Our target was a DNA-binding protein.

Here is its sequence: MVKDNETVIQEFNELVNMSASELEQWLKSEDSTSSGWSKDDGSGETVGHDSGRKIIEILKKNPKKDPEGYEQDDIDHMRKVVAYCKRHLAQEEKAKKDTDSKSYKSLKNWGHDALKA

And here is the starting nanobody, numbered sequentially along its chain: QVQLVESGGGLVQPGGSLRLSCAASGFTLDDYFMTWVRQAPGKGPEWIAVIWAEETWPRTDSTKGRFTISRDNAKNTLYLQMTSLKPEDTALYYCAKLDRDGEEIEYRGPGTQVTVSS

Folding the sequences together gives this model.
Amino acid sequence: MVKDNETVIQEFNELVNMSASELEQWLKSEDSTSSGWSKDDGSGETVGHDSGRKIIEILKKNPKKDPEGYEQDDIDHMRKVVAYCKRHLAQEEKAKKDTDSKSYKSLKNWGHDALKA
Amino acid sequence: QVQLVESGGGLVQPGGSLRLSCAASGFTLDDYFMTWVRQAPGKGPEWIAVIWAEETWPRTDSTKGRFTISRDNAKNTLYLQMTSLKPEDTALYYCAKLDRDGEEIEYRGPGTQVTVSS
């Protein structure tokens, strides 16, 4: 089902439960970084780190979370974040309880700390 | 066994078009982030675009708007549609499967050569 922008914004703000500051600190940690993107093979930022960085920007640009205060490019990314979080939370029920798991760490790159939910 | 096999490369004139295919077996494409990467002589690897679920991410500015990533879930096949080809697009193009979380490349194919020359 295709979701309208208003629904995407609402779900983003429910699923992204980390502040810009918390997410910034998380992305600086070694636990947030995967080594799967070798600099020799597909160098550059992981999809998760790219997403987290964009989430930080979205949160900083509209700190009051005004539904009319989001740019379309940001709403497009918010849609991806909602899709990611919903799919992975539905599949990774144990991720909420294991802070050492890849699934827990990956969700935090996308702004969702399962321990806060 | 996971396999990725690219095809559709070859010699093409500047301004031409090609569609690259990446046939996947051993897993369902829709479950994973998939990407196209190119490797040109004397350059580092460049990832072109990423696709996951209904979403796409163009990743390289010089190909943005000219190259489109897509897939056909029924055929379990990933595509890269290339238009307005330039000599600078000459490279080995390969597809890659990331893990379920989108964090690591798990497999890549051997690649298909694209050569853009008059």

Nothing was measured in an assay; the structures and all effects on binding were predicted by a model.

The first mutant changed the binder's tryptophan 57 to phenylalanine, in CDR2, and the complex was predicted to stay about as strong as before. The tryptophan had rested on the target's Lys80. The smaller ring kept that contact and also reached the target's Val47 and Trp110, but touching more residues brought no clear benefit. The starting design remained the reference, meaning the best design so far.

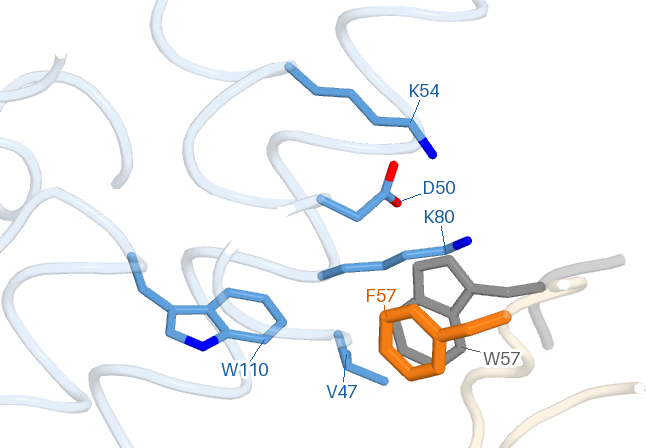
Tryptophan 57 to phenylalanine, with the old side chain in gray, the new one in orange, and target residues including Val47, Lys80 and Trp110 in blue. Dashes in these pictures mark polar contacts in a single prediction; the text follows the consensus of the predictions, so the two can differ.

With aspartate 30 to glutamate, in CDR1, the binder was expected to bind about as tightly as the reference. Asp30 had made a backbone hydrogen bond to the target's Arg87, whereas the longer glutamate found no lasting partner. That bond apparently mattered little, and Asp30 stayed.

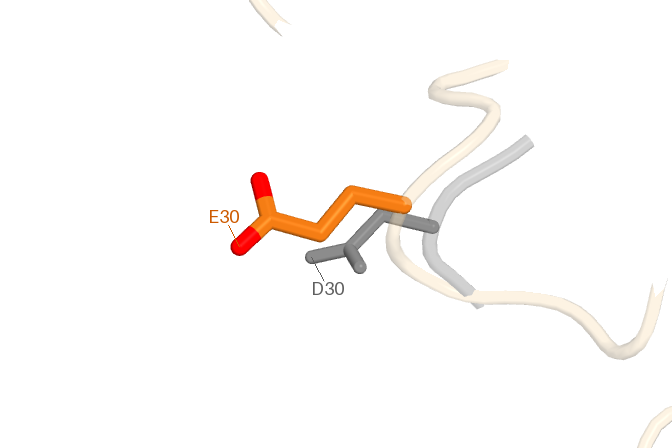
Aspartate 30 to glutamate, with no target residue near enough to be drawn.

Against the target, the tryptophan 52 to phenylalanine mutant was predicted to perform on par with the reference. This CDR2 tryptophan lay across the target's helical residues Ala83, Tyr84 and Arg87, while phenylalanine reached only Arg87. A smaller aromatic ring seemed sufficient, but it offered no advantage and was not kept.

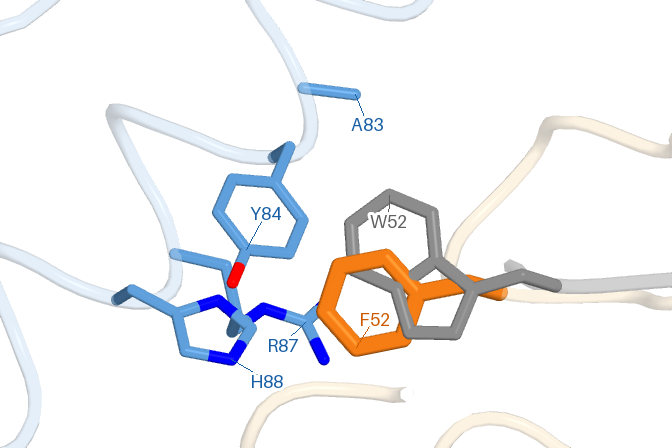
Tryptophan 52 to phenylalanine, beside the target's Ala83, Tyr84, Arg87 and His88.

Owing to the replacement of aspartate 99 to tyrosine, in CDR3, the modelled complex weakened. Asp99 had formed a salt bridge with the target's Lys102, which a neutral tyrosine could not reproduce. The tyrosine could not be placed reliably, so the lost charge pair was only a plausible explanation. The reference kept its aspartate.

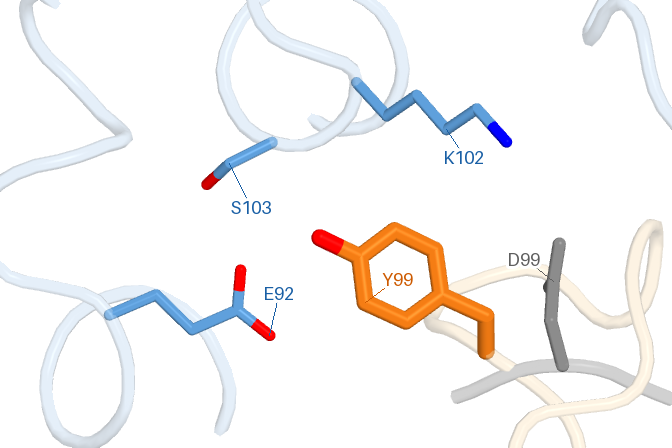
Aspartate 99 to tyrosine, with the target's Glu92, Lys102 and Ser103.

With glutamate 103 to threonine, also in CDR3, the binder was expected to bind less tightly. Glu103 had made backbone hydrogen bonds to the target's Ser34 and Trp37, leaned on its Lys102 and Ser106, and hydrogen-bonded to its Asn109. Threonine made only glancing contacts, probably for lack of reach. A new hydrogen bond from the binder's Arg100 to the target's Gln91 did not compensate, and the mutant was dropped.

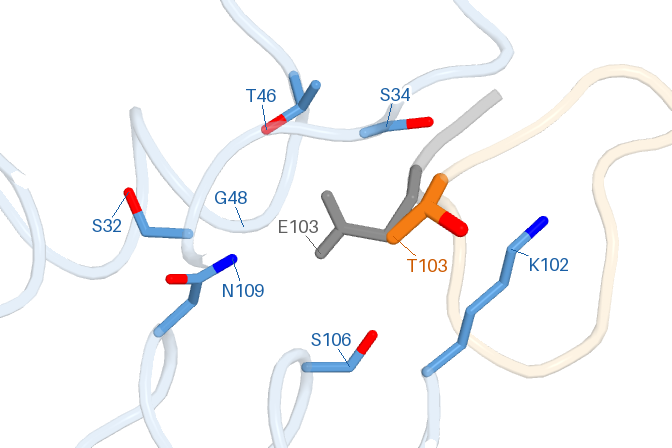
Glutamate 103 to threonine, among the target's Ser34, Lys102, Ser106 and Asn109.

The aspartate 101 to tyrosine mutant was predicted to perform better than the reference. In the middle of CDR3, Asp101 had offered a backbone hydrogen bond to the target's Tyr84 and a contact with its Ser106. Tyrosine gave up that bond but settled against the target's His88, Glu92, Lys102, Ser103 and Ser106, and hydrogen-bonded to Glu92. A broad ring with a polar tip seemed well suited to this polar surface. This mutant became the reference.

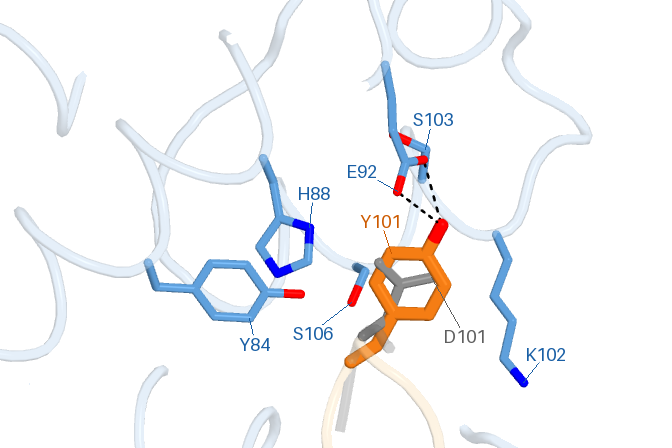
Aspartate 101 to tyrosine, among the target's Tyr84, His88, Glu92, Lys102 and Ser106.

Owing to a change of aspartate 99 to tryptophan, the predicted complex weakened greatly. The salt bridge to the target's Lys102 dwindled to a faint touch. The binder's Leu98 also left the target's Trp37, and the binder's Arg100 lost its backbone bond to the target's His88, although neighbouring Tyr101 gained one to the target's Tyr84. Both aromatic replacements suggested that position 99 needed its charge, its small size, or both. Asp99 stayed.

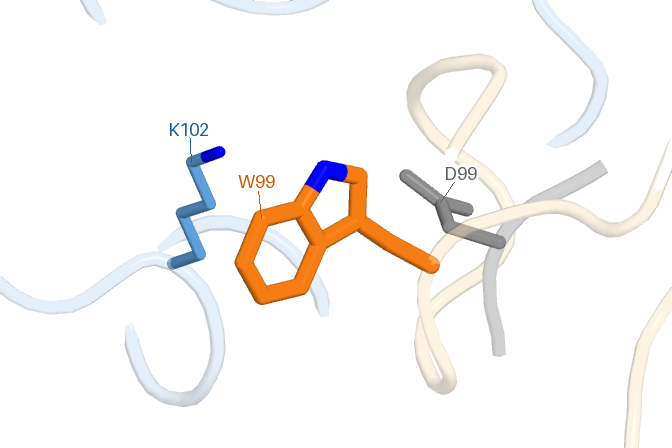
Aspartate 99 to tryptophan, next to the target's Lys102.

With tyrosine 101 to serine, the binder was expected to bind less tightly. Serine made a backbone hydrogen bond to the target's Tyr84 and touched its Lys102, but lost the rest of the ring's contacts, including the bond to the target's Glu92. The binder's Leu98 again slipped off the target's Trp37. The backbone bond appeared a poor substitute for the ring, so Tyr101 was retained.

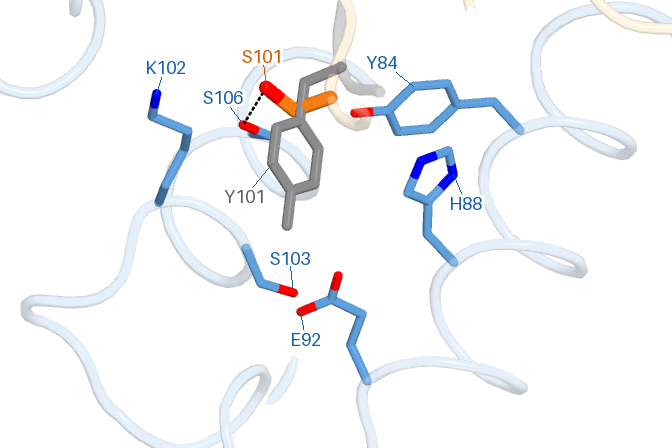
Tyrosine 101 to serine, with the target's Tyr84, His88, Glu92 and Lys102.

Against the target, the glycine 102 to glutamine mutant was predicted to perform far worse than the reference. This CDR3 glycine had only grazed the target's Trp37, Thr46 and Val47, whereas glutamine pressed on its Tyr84. Some contacts appeared elsewhere, but the binder's Trp57, Leu98 and Arg100 lost their respective interactions with the target's Val47, Trp37 and His88. Making room for a side chain may have displaced the loop. The glycine stayed.

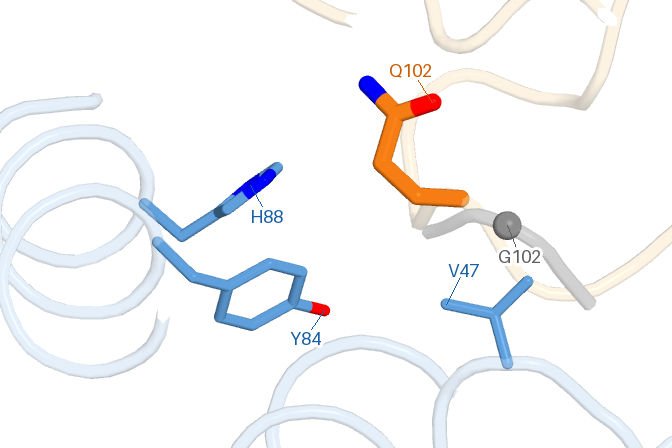
Glycine 102 to glutamine, near the target's Val47, Tyr84 and His88.

Owing to a change of valine 50 to tryptophan, in CDR2, the modelled complex strengthened. Valine had reached only the target's Val47, while the large indole covered its Thr46, Val47 and Asp50, probably filling spare space. Nearby, the binder's Glu55 and Arg59 gained salt bridges to the target's Lys80 and Asp50, respectively. There were costs: Arg59 lost its bond to the backbone of the target's Glu45 and approached the target's like-charged Arg53, and the binder's Trp57 and Leu98 came off the target's Val47 and Trp37. This mutant, carrying Trp50 and Tyr101, became the reference.

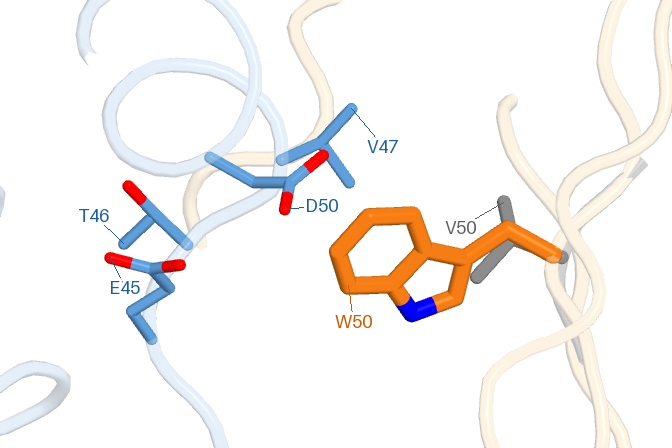
Valine 50 to tryptophan, beside the target's Glu45, Thr46, Val47 and Asp50.

With glutamate 55 to tryptophan, in CDR2, the binder was expected to bind about as tightly as before. Glu55 had both rested on the target's Lys80 and paired with its charge. Tryptophan instead spread over the target's Arg79, Lys80 and Ala83. Wider packing may have roughly repaid the lost salt bridge, and the reference did not change.

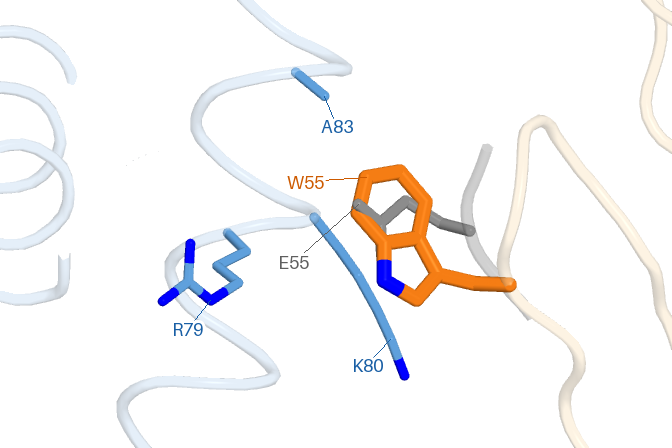
Glutamate 55 to tryptophan, with the target's Arg79, Lys80 and Ala83.

The leucine 98 to isoleucine mutant was predicted to outperform the reference. By this stage Leu98, in CDR3, merely brushed the target's Val47. Isoleucine restored contact with the target's Trp37, perhaps because branching nearer the backbone presented its hydrophobic surface better to that ring. The binder's Arg59 also no longer sat close to the target's Arg53. Ile98 joined Trp50 and Tyr101 in the new reference.

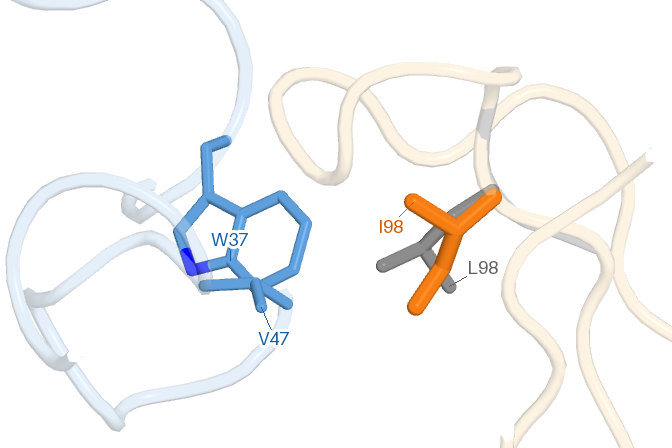
Leucine 98 to isoleucine, with the target's Trp37 and Val47.

When glutamate 103 to threonine was tried on this reference, the predicted complex weakened greatly. The hydrogen bond to the target's Asn109 disappeared, as did the one from the binder's Glu104 to the target's Ser34. Threonine instead touched the target's Ser35 and bonded backbone to backbone with its Trp37. In both settings, the short, neutral side chain seemed unable to do the glutamate's job, and Glu103 stayed.

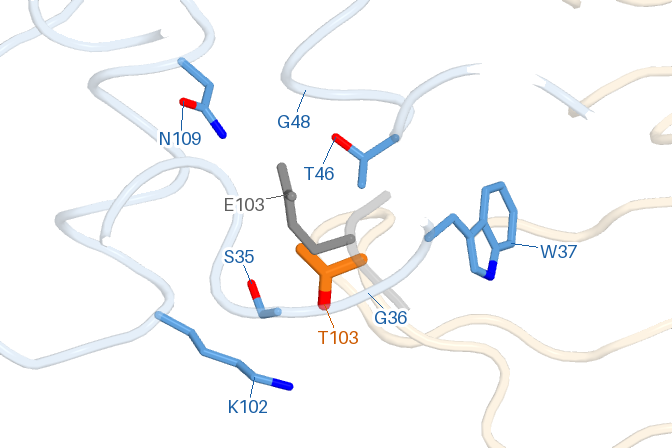
Glutamate 103 to threonine, among the target's Ser35, Trp37, Lys102 and Asn109.

With tyrosine 101 to serine, also repeated on this reference, the binder was expected to bind far less tightly. Serine offered only a backbone hydrogen bond to the target's Tyr84 in place of the ring's broad footprint. The binder's framework Trp47 also parted from the target's Trp37 and Asp41, and the binder's Glu55 lost its salt bridge. Tyr101, which may have helped seat the wider interface, was kept.

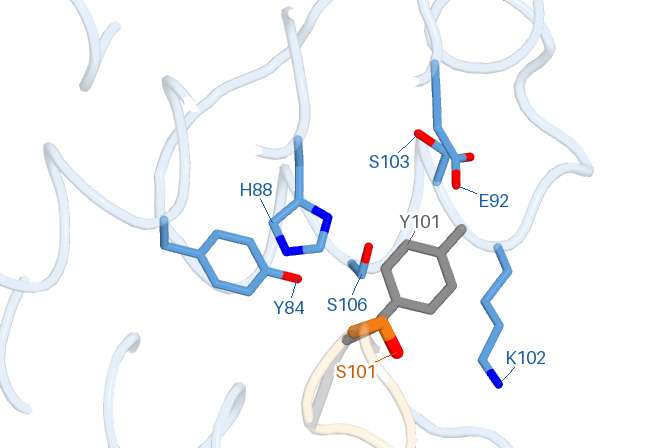
Tyrosine 101 to serine, among the target's Tyr84, His88, Glu92, Ser103 and Ser106.

Against the target, the arginine 59 to threonine mutant was predicted to perform far worse than the reference. This CDR2 arginine had formed a salt bridge with the target's Asp50, despite lying near the target's positive Lys54. Threonine held no stable contact, and the bridge from the binder's Glu55 to the target's Lys80 went too. The attraction apparently outweighed any nearby repulsion, so Arg59 remained.

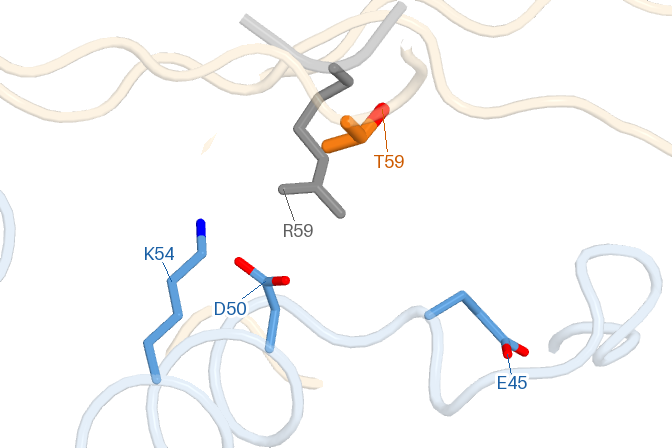
Arginine 59 to threonine, with the target's Glu45, Asp50 and Lys54.

Owing to a change of glycine 102 to alanine, the modelled complex weakened sharply. In this reference, the glycine's backbone hydrogen-bonded to that of the target's Val47. Alanine kept this bond, added another to the target's Gly48 and pressed against Val47. Yet the binder's Trp47 and Ile98 lost the target's Asp41 and Trp37, and the binder's Glu55 lost its salt bridge. Taken with the glutamine result, this suggested that even a methyl group disturbed the fit. The replacement was discarded.

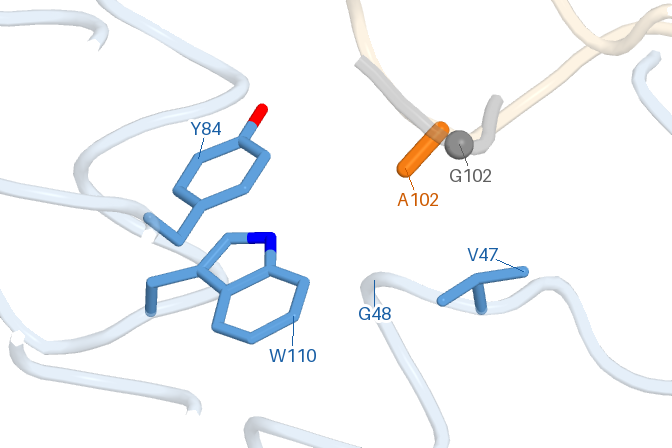
Glycine 102 to alanine, near the target's Val47, Gly48, Tyr84 and Trp110.

With arginine 59 to lysine, the binder was expected to bind less tightly. Lysine preserved the salt bridge to the target's Asp50, with the target's Arg53 replacing Lys54 as its like-charged neighbour. The binder's Trp57 gained contact with the target's Trp110, while the binder's Trp47 lost the target's Asp41. The setback was smaller than with threonine, which suggested that charge mattered, but the contacts did not clearly explain arginine's advantage. Arg59 was kept.

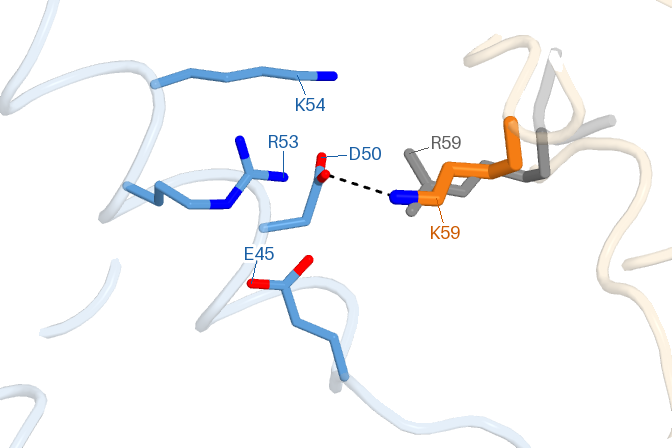
Arginine 59 to lysine, with the target's Glu45, Asp50, Arg53 and Lys54.

The phenylalanine 33 to leucine mutant, in CDR1, was predicted to perform far worse than the reference. Phe33 had nestled against the target's Val47 and Tyr84. The position of the leucine was too uncertain to interpret, so one could only infer that a flat aromatic ring suited this patch better than a branched chain. Phe33 stayed.

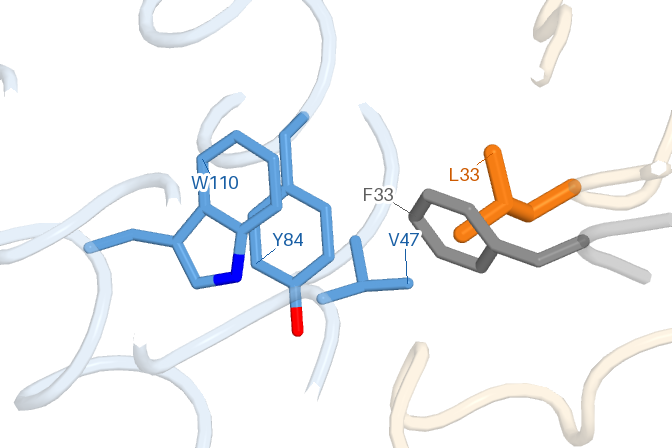
Phenylalanine 33 to leucine, beside the target's Val47, Tyr84 and Trp110.

The best design overall thus carried valine 50 to tryptophan, leucine 98 to isoleucine and aspartate 101 to tyrosine. It was predicted to perform far better than the starting nanobody, and its interface was modelled with confidence.

Here is its sequence: QVQLVESGGGLVQPGGSLRLSCAASGFTLDDYFMTWVRQAPGKGPEWIAWIWAEETWPRTDSTKGRFTISRDNAKNTLYLQMTSLKPEDTALYYCAKIDRYGEEIEYRGPGTQVTVSS

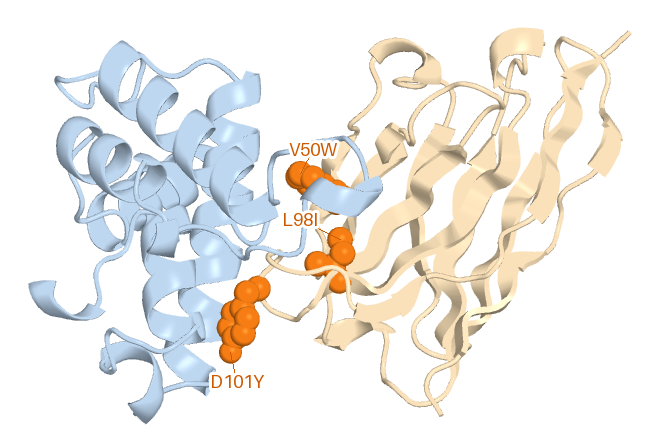
The whole final complex, with the target in pale blue, the binder in pale orange, and the side chains that differ from the start as orange spheres.

So what did this target want from a binder? The predictions favored aromatic side chains in particular places: tyrosine at binder position 101 against the target's His88 and Glu92, tryptophan at 50 over the target's Val47 and Asp50, and phenylalanine at 33 against the target's Val47 and Tyr84. At binder position 98, they preferred isoleucine to leucine for meeting the target's Trp37.

Around that packing, they favored specific polar partners: the binder's Asp99 for the target's Lys102, the binder's Arg59 for the target's Asp50, and the binder's long Glu103 for the target's Asn109. Binder positions 30, 52, 55 and 57 each tolerated the one replacement tried, without clear gain. What the predictions argued against was shortening the binder's side chains at 101 or 103, trading the ring at 33 for leucine, putting a bulky aromatic at 99, giving up arginine at 59 even for lysine, or adding a side chain to Gly102, even when it made new contacts of its own.